# Design review: a minibinder against ribosome-binding factor A

An isoleucine on the C-terminal helix of Helcococcus ribosome-binding factor A sat in the middle of the binding site, within a hydrophobic stripe bordered by charged side chains. The starting design, a 70-residue minibinder with two helices joined by a loop, covered this stripe and also reached the target's strands and N-terminus.

Target sequence: MDKKRIKRIESELKKEISALINTELKNPRIAPITSITEVDLTDDLQSAKIYVSVFGKEYEKKETIEALQHSIGFIKRELGKRMQLRHIPELKIILDEHIEEAMRMEKLISDVIKKDEEARNEREE

Starting binder sequence: SEEEEDQLELLIEHLMALEEAEMNYERMTSKVRKNIHNPEWQRAVLEEIEKSYRKRKATLIARYERKRRQ

Predicted complex (target, then binder):
């Protein structure tokens, strides 16, 4: 019962915050490819971690997170209009770096493979 | 029961995430062993892959444990 309610609220938060980012937040500091990957709501419904994936360079990711953090007041007000919750949880914006870590690992592997091939080819000349 | 179905669904989602992480680990380590012939470079890259994999697993496990208890 409580787990189902938390999961439902997390899903609704994810949906509504995603919609707000795409339609209502007209902040040029927010990178165009920005998505909510997960919402983690506490048992007491007082706090929610909002995990955000950002496609861009490091400064674009930093700017996006800062813009979202600056917009928390607006986001909470809009959620209050759209959701039937007695209190909107405190929102914490967290950069989700899983995709970037995967890309970092792929680049590392590729770079070392290339370096190894070049070293072997030089020996064969 | 409904509680049993909820716990089963959560477990399945967790196991699928762990399987994806393991498949990526195996793919990366296989690629490294096949294509990096310098032993020191191979070992260094495998260590980075292992570190990244352990961190990902820890994140997934912590997430599952939190959700299971709530």
């Amino acid at each position: 019962m409580d787990k189902k309610r938390i999961k439902r609220i997390e899903s609704e938060l994810k949906k509504e915050i995603s919609a707000l980012i795409n339609t209502e937040l007209k902040n040029p500091r927010i990178a165009p490819i920005t998505s909510i990957t997960e919402v983690d709501l506490t048992d007491d419904l007082q706090s929610a971690k909002i995990y955000v994936s950002v496609f861009g360079k490091e400064y674009e990711k930093k700017e996006t997170i800062e813009a979202l953090q600056h917009s928390i007041g607006f986001i909470k007000r809009e959620l209050g209009k759209r959701m039937q919750l007695r209190h909107i949880p405190e929102l914490k914006i967290i950069l989700d770096e899983h995709i970037e870590e995967a890309m970092r690992m792929e680049k590392l592997i590729s770079d070392v493979i290339k370096k190894d091939e070049e070293a072997r080819n030089e020996r064969e000349e | 029961s409904e509680e049993e179905e909820d716990q089963l669904e959560l477990l399945i989602e967790h196991l699928m995430a762990l399987e994806e992480a393991e498949m990526n680990y195996e793919r990366m380590t296989s690629k490294v062993r096949k294509n990096i012939h310098n032993p020191e470079w191979q070992r260094a890259v495998l260590e980075e892959i292992e570190k990244s994999y352990r961190k990902r697993k820890a994140t997934l496990i912590a997430r599952y444990e939190r959700k299971r208890r709530q």

All structures and binding outcomes described here came from computational prediction, and none was measured. A script chose the mutations and applied each set to the best design so far. Target residues are labelled as such, and all other residues belong to the binder.

## The target's C-terminal helix and its borders

Design 1 combined Asp6Glu, Gln7Leu and Lys31Arg in the first helix. Asp6 had rested on target Lys4, Gln7 had grazed target Lys3, and Lys31 had lain across target Ile109 and Ile113. Predicted binding was about the same, and the starting design was kept. Arg31 preserved the packing and added a salt bridge to target Glu106 and a hydrogen bond to target Ser110. Glu6 met target Lys3 but also approached target Asp2, whose like charge may have offset any gain.

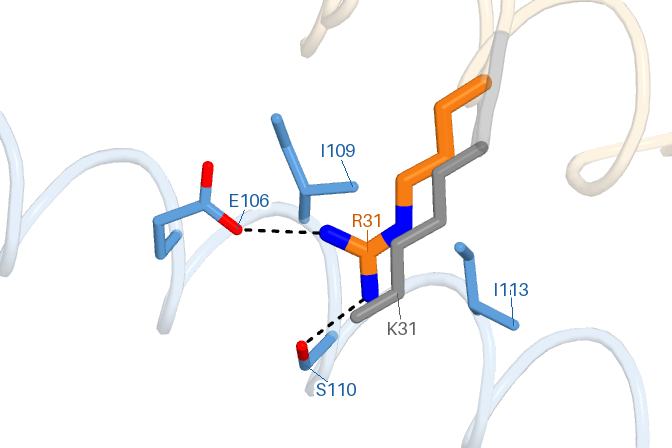
Lys31Arg is shown with the old side chain in gray, the new one in orange, and target Glu106, Ile109, Ser110 and Ile113 in blue. Only one of the repeated predictions is pictured each time, with dashes for its possible hydrogen bonds; a bond that most other predictions lack is treated as absent in the text.

Design 2 made Ile36Met in the loop and Ile49Met in the second helix. Ile36 had covered target Val112 and Ile113, and Ile49 had covered target Met105 and Ile109. The design was predicted to bind far worse and was dropped. Both methionines kept those partners, and Met36 also reached target Asp116, but Lys31 came off target Ile109 and Ser52 off target Met105. Flexible methionine may have fitted the stripe less snugly than branched isoleucine, at either position or both.

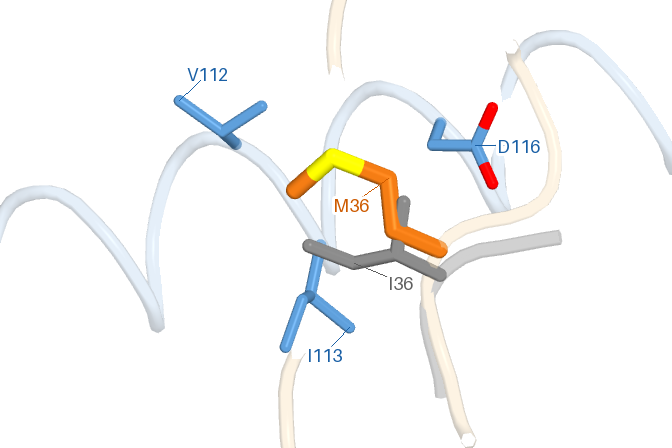
Ile36Met is shown with target Val112, Ile113 and Asp116.

Design 3 paired Asp6Glu with Lys31Arg, again changing the residues that had met target Lys4 and target Ile109 and Ile113, respectively. The pair was predicted to be tolerated, with no gain to carry forward. Arg31 made the same contacts as in design 1, while Glu6, still near target Asp2, hydrogen-bonded to the backbone of target Lys4. Comparing the two designs suggested that Gln7Leu had mattered little.

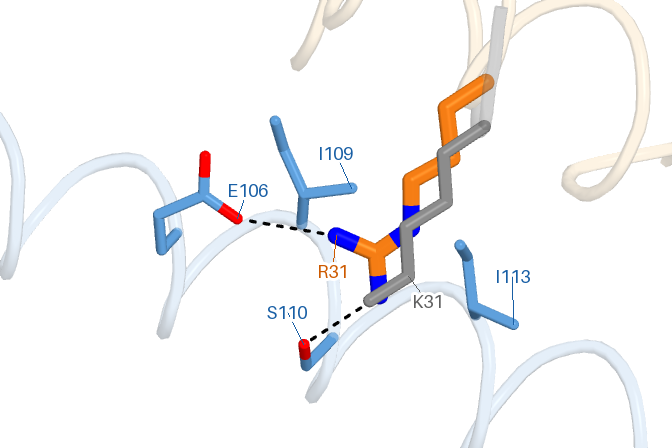
Lys31Arg appears beside target Glu106, Ile109, Ser110 and Ile113.

Design 4 introduced His37Lys, Val45His and Gln70Ala. His37 had hydrogen-bonded to target Arg120 and, through its backbone, to target Asp116. Val45 had sat on target Val112, and the terminal Gln70 on target Asp43. Predicted binding was weaker, so the mutations were discarded. Lys37 kept the backbone bond but lost the one to target Arg120, His45 spread over target Leu108 and Val112, and Ala70 made little contact. A larger, polar ring on the hydrophobic stripe was a plausible cause, though it was not tested alone.

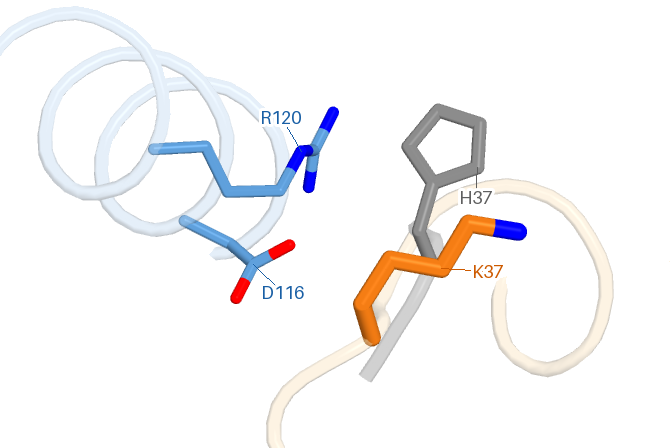
His37Lys is shown with target Asp116 and Arg120.

Design 5 carried Arg27Lys, Met28Ile and Arg68Lys. Arg27 had formed a salt bridge with target Glu106, Met28 had leaned on target Ile109, and Arg68 had brushed target Lys3. Predicted binding hardly moved, and the starting design stayed. Neither lysine held a steady contact, while Ile28 still covered target Ile109. The lost salt bridge was probably worth little, as is common where water competes for the charges.

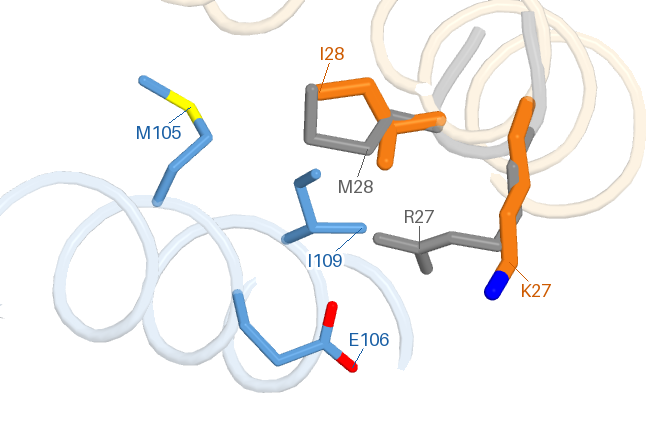
Met28Ile and Arg27Lys are shown near target Met105, Glu106 and Ile109.

Design 6 placed aromatic rings in both helices through Gln7Trp and Arg56Tyr. Gln7 had only skimmed target Lys3, whereas Arg56 had lain against target His98. The mutations were predicted to be neutral and were not kept. Trp7 settled on target Lys3 and Tyr56 on target His98, suggesting that a ring could replace the packing surface of arginine.

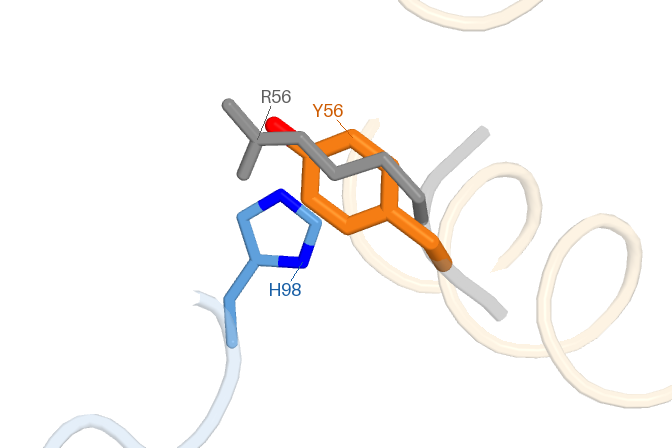
Arg56Tyr is shown beside target His98.

## The binder's termini and helical faces

Design 7 altered both ends of the chain with Glu2Tyr, Arg69Asp and Gln70Glu. Glu2 had made a salt bridge with target Lys4, Arg69 had grazed target Lys3, and Gln70 had touched target Asp43. It was predicted to bind about as well as the starting design, which was retained. Tyr2 and Asp69 had no lasting partners, and Glu70 lay near the like charges of target Asp40 and Asp43. Mobile chain ends may have absorbed these changes.

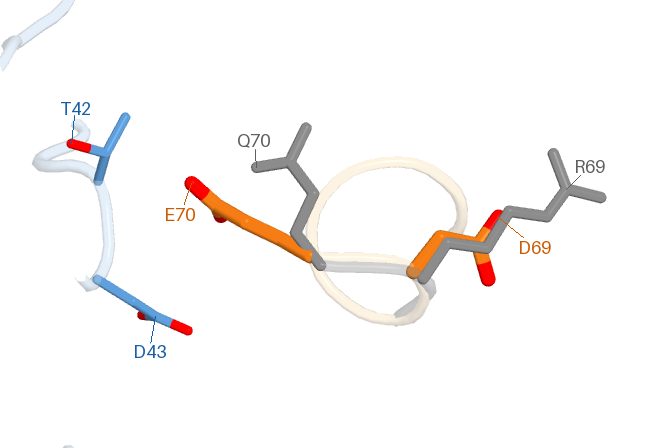
Gln70Glu and Arg69Asp are shown with target Thr42 and Asp43, with the old binder overlaid on the new pose.

Design 8 combined Leu10Ile and Trp41Ala. Leu10 had lacked a steady contact, but Trp41, early in the second helix, had spanned target Val112, Lys115 and Asp116. The pair was predicted to be tolerated, without benefit, and was left behind. Ile10 reached target Lys3, while Ala41 scarcely met target Val112. Either the tryptophan contributed less than its size suggested, or Ile10 compensated for its removal.

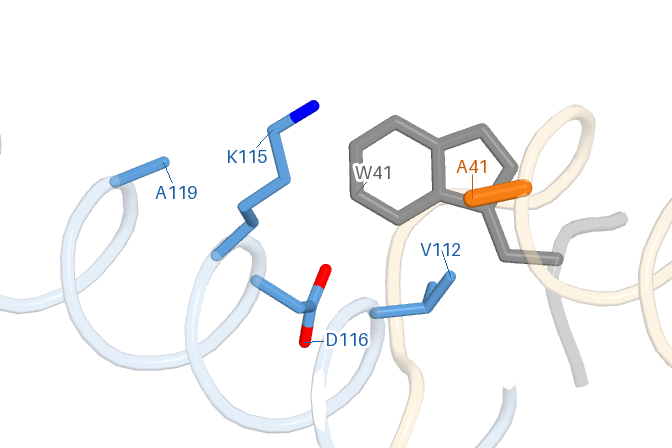
Trp41Ala is shown with target Val112, Lys115, Asp116 and Ala119.

Design 9 made Val45Phe and Lys67Glu in the second helix. Val45 had rested on target Val112, and Lys67 had formed a salt bridge with Glu38 on a target strand. Predicted binding was far weaker, and the design was rejected. The binder could not be placed reliably, so no new contacts could be read. Phenylalanine may have crowded the stripe, consistent with the histidine in design 4, or Glu67 may have repelled its former partner.

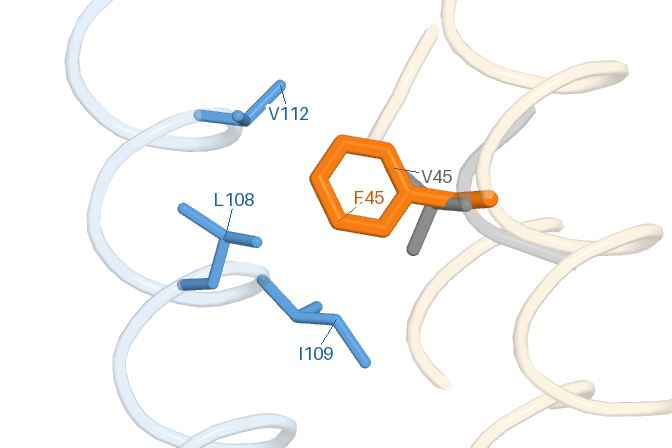
Val45Phe is shown with target Leu108, Ile109 and Val112.

Design 10 brought together Glu13Leu, Met28Arg and Glu48Lys. Glu13 had paired with target Lys7, Met28 had touched target Ile109, and Glu48 had bridged to target Arg104 while lying on target Leu108. Predicted binding was essentially unchanged, and nothing was adopted. Both salt bridges disappeared, but Arg28 formed one with target Glu106 and Lys55 another with target Glu101. Arg28 also lay on target Met105 and Ile109, and Lys48 on target Leu108, so their long carbon chains probably preserved the hydrophobic cover.

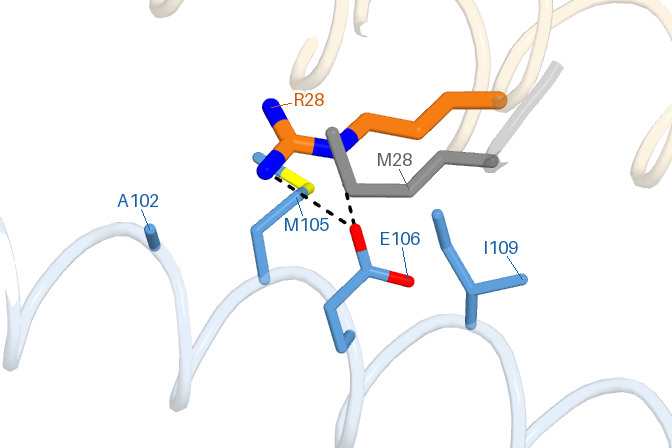
Met28Arg is shown among target Ala102, Met105, Glu106 and Ile109.

Design 11 removed charges through Glu2Gln, Asp6Asn and Lys67Ala. Both acids had contacted target Lys4, and Lys67 had paired with target Glu38. The set was predicted to be neutral and was not retained. Gln2 made only glancing contact, Asn6 rested on target Lys3, and Ala67 had no steady partner. Arg66 also lost its salt bridge to target Asp40, so these charge pairs appeared dispensable in this setting.

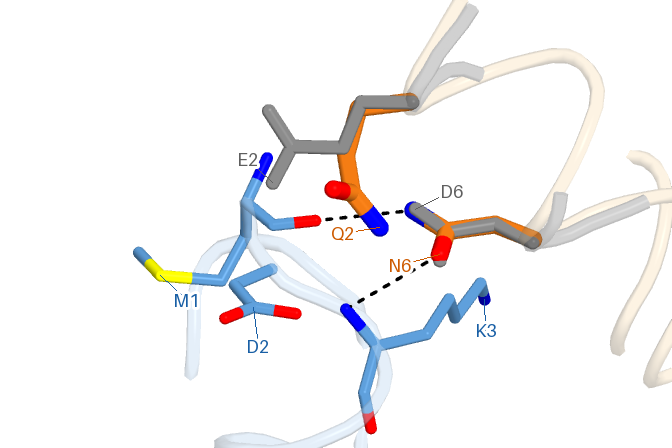
Asp6Asn and Glu2Gln are shown with target Met1, Asp2 and Lys3, with the old binder superimposed on the new pose.

## The binder's loop and flanking helices

Design 12 contained Arg27Tyr and His37Trp. Arg27 had paired with target Glu106, and His37 had hydrogen-bonded to target Asp116 and Arg120. Predicted binding stayed level, leaving the starting design in place. Tyr27 only brushed target Glu106. Trp37 lay against target Arg120 without a hydrogen bond and kept the backbone bond to target Asp116, which probably explained why histidine itself was not required.

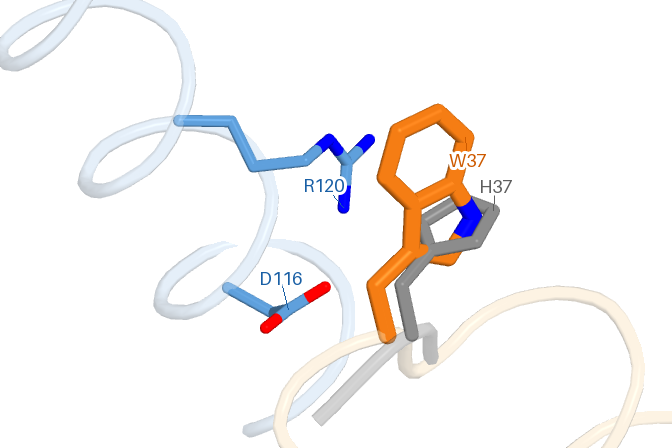
His37Trp is shown with target Asp116 and Arg120.

Design 13 made Lys31Leu and Ile36Leu. Lys31 had covered target Ile109 and Ile113, and Ile36 had covered target Val112 and Ile113. The leucines were predicted to be tolerated but brought no advantage and were not kept. Leu31 held only target Ile109, while Leu36 reached the same partners as Met36 had in design 2. That shifted suspicion for the earlier loss toward Ile49Met, without proving it responsible.

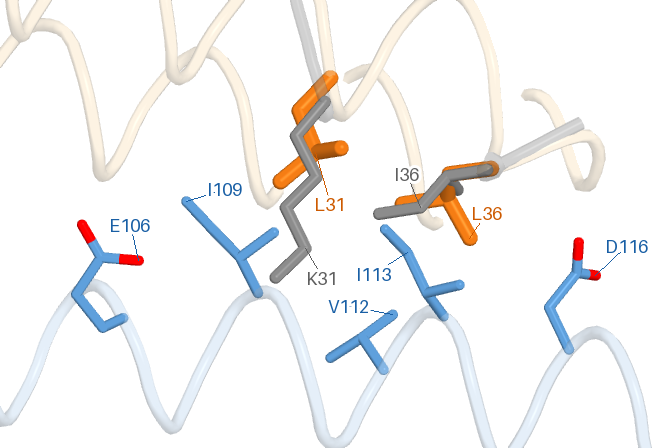
Ile36Leu and Lys31Leu are shown with target Glu106, Ile109, Val112, Ile113 and Asp116.

Design 14 joined Glu13Leu to Arg68Lys. Glu13 had formed a salt bridge with target Lys7, and Arg68 had just reached target Lys3. Predicted binding was comparable, and the best design so far did not change. Neither new residue engaged the target steadily, again suggesting that this salt bridge contributed little.

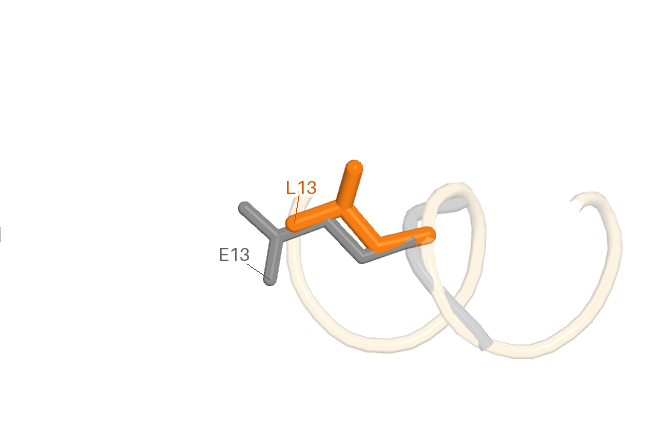
Glu13Leu is shown with the old binder overlaid on the new pose and no target residue near enough to draw.

Design 15 introduced Met28Leu and Asn38Ser. Met28 had rested on target Ile109, and the backbone of Asn38 had hydrogen-bonded to target Asp116. The design was predicted to bind no better or worse and was set aside. Both contacts survived, probably because leucine supplied a similar nonpolar surface and the backbone bond did not need asparagine.

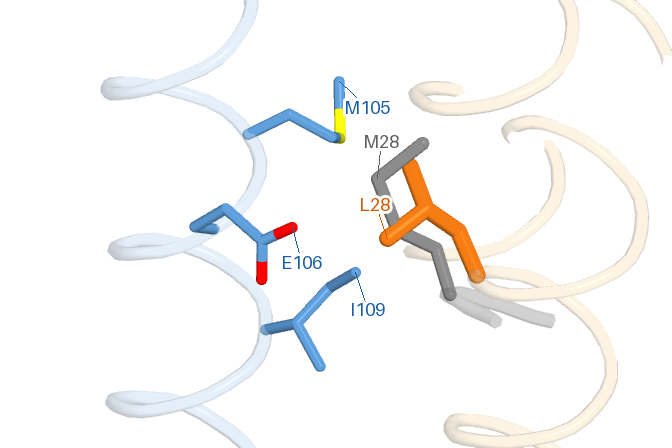
Met28Leu is shown near target Met105, Glu106 and Ile109.

Design 16 combined His37Leu, Glu48Phe and Arg56Asn. His37 had engaged target Asp116 and Arg120, Glu48 had met target Arg104 and Leu108, and Arg56 had lain on target His98. The combination was predicted to be severely damaging and was discarded. No dependable bound arrangement emerged, so contacts could not explain the result. Each position had accepted another substitution, which left a poor fit of Leu37, the bulk of Phe48 and the short reach of Asn56 as unresolved possibilities.

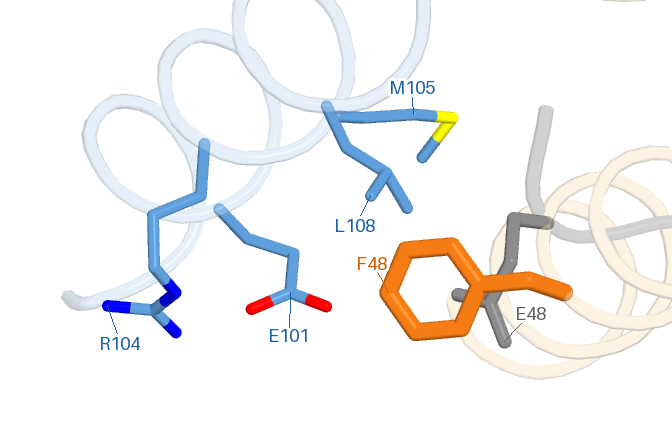
Glu48Phe is shown with target Glu101, Arg104, Met105 and Leu108.

## The target's strands and N-terminus

Design 17 made Glu2Gln and Arg66Asp. Glu2 had paired with target Lys4, and Arg66, late in the second helix, with Asp40 on a target strand. It was predicted to bind far better and became the best design so far. Gln2 merely grazed target Met1, while Asp66 formed a salt bridge with target Lys49 despite lying near target Asp40. Nearby, Arg63 gained packing against target Tyr51, Lys67 against target Asp40, and Gln70 against target Thr42.

Arg66 had sat close to the like charge of target Lys49 in several earlier designs, so reversing its charge may have let the helix settle onto the strands. Glu2Gln had also appeared in the neutral design 11, making Arg66Asp the likelier contributor, although neither was tested alone.

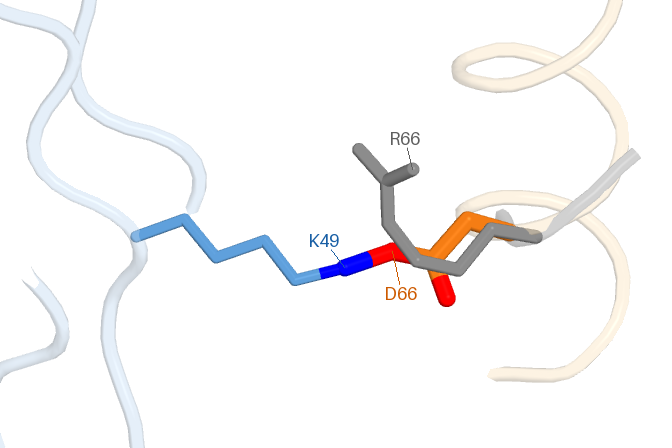
Arg66Asp is shown with target Lys49, with the old binder superimposed on the new pose.

Design 18 added Glu3Arg, Asp6Asn and Leu10Ile to design 17. There, Glu3 and Leu10 had lacked steady partners, and Asp6 had skimmed target Met1 and Lys3. The set was predicted to be advantageous and was carried forward. Asn6 hydrogen-bonded to the backbone of target Met1 and Lys3 and rested against the latter, which Ile10 only brushed. Arg3 found no steady partner. Unlike aspartate, asparagine can donate side-chain hydrogen bonds, which may have secured the target's N-terminus. However, Asp6Asn and Leu10Ile had each appeared in neutral designs, so any benefit from them probably depended on the accompanying mutations.

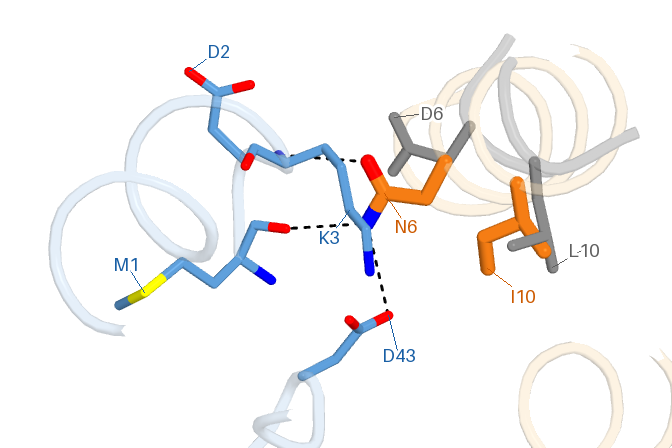
Asp6Asn and Leu10Ile are shown with target Met1, Asp2, Lys3 and Asp43.

Design 19 applied Arg56Glu and Arg63Asn to design 18. Arg56 had lain on target His98, while Arg63 had bridged target Glu38 and Asp96 and rested on target Tyr51. Predicted binding was much weaker, and both arginines were retained. Glu56 scarcely reached target His98, and Asn63 lost the salt bridges and only grazed target Tyr51. Shorter side chains and less positive charge probably suited this acidic, aromatic surface poorly, though the two mutations' effects could not be separated.

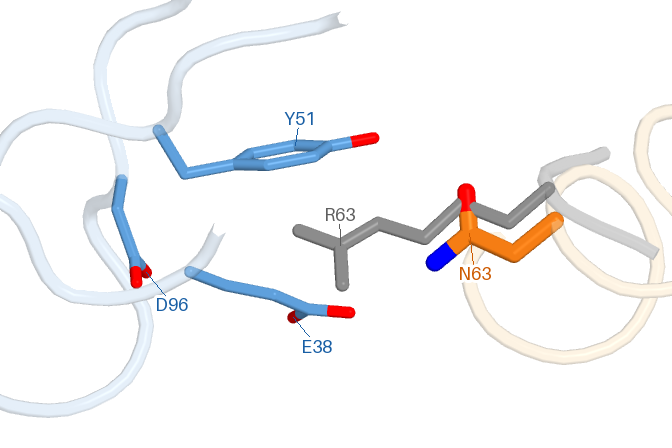
Arg63Asn is shown with target Glu38, Tyr51 and Asp96.

## The whole interface

Design 18 was the best overall, carrying Glu2Gln, Glu3Arg, Asp6Asn, Leu10Ile and Arg66Asp. It was predicted to bind far better than the starting design, and its interface was modelled with confidence.

Final binder sequence: SQREENQLEILIEHLMALEEAEMNYERMTSKVRKNIHNPEWQRAVLEEIEKSYRKRKATLIARYEDKRRQ

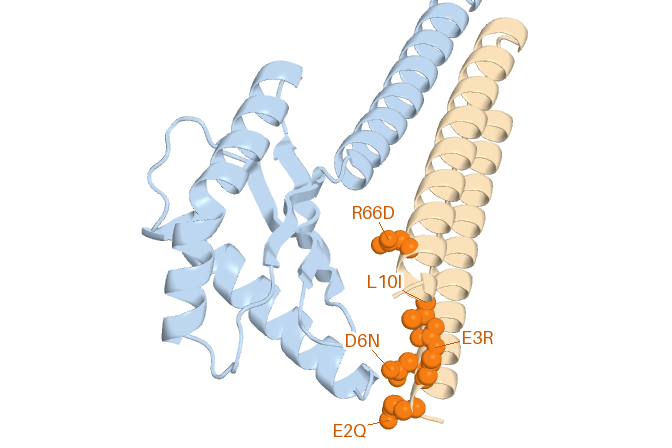
The final complex is shown with the target in pale blue, the binder in pale orange, and side chains that differ from the start as orange spheres.

Along the target's stripe of Met105, Leu108, Ile109, Val112 and Ile113, the predictions favored compact aliphatic side chains: valine at binder position 45, isoleucine at 49, and isoleucine or leucine at 36. Val32 also sat there but was never varied. Positions 28 and 31 accepted charged or nonpolar residues with enough carbon to cover target Ile109, and the loop held target Asp116 through the backbone at 37 and 38.

Toward the strands, the predictions favored Asp66 facing target Lys49, Arg63 reaching target Glu38, Tyr51 and Asp96, and a long or aromatic residue at 56 against target His98. Alongside these, the best design had Asn6 bonded to the target's N-terminal backbone. Gaining or losing salt bridges at 13, 27 and 31 made little apparent difference.

The predictions disfavored designs with rings at 45, methionines at both 36 and 49, or shorter, non-basic residues at 56 and 63. Leu37, Phe48 and Glu67 also appeared in designs predicted to bind far worse. Every one of these cautions came from combined mutations, so none established the effect of a single residue.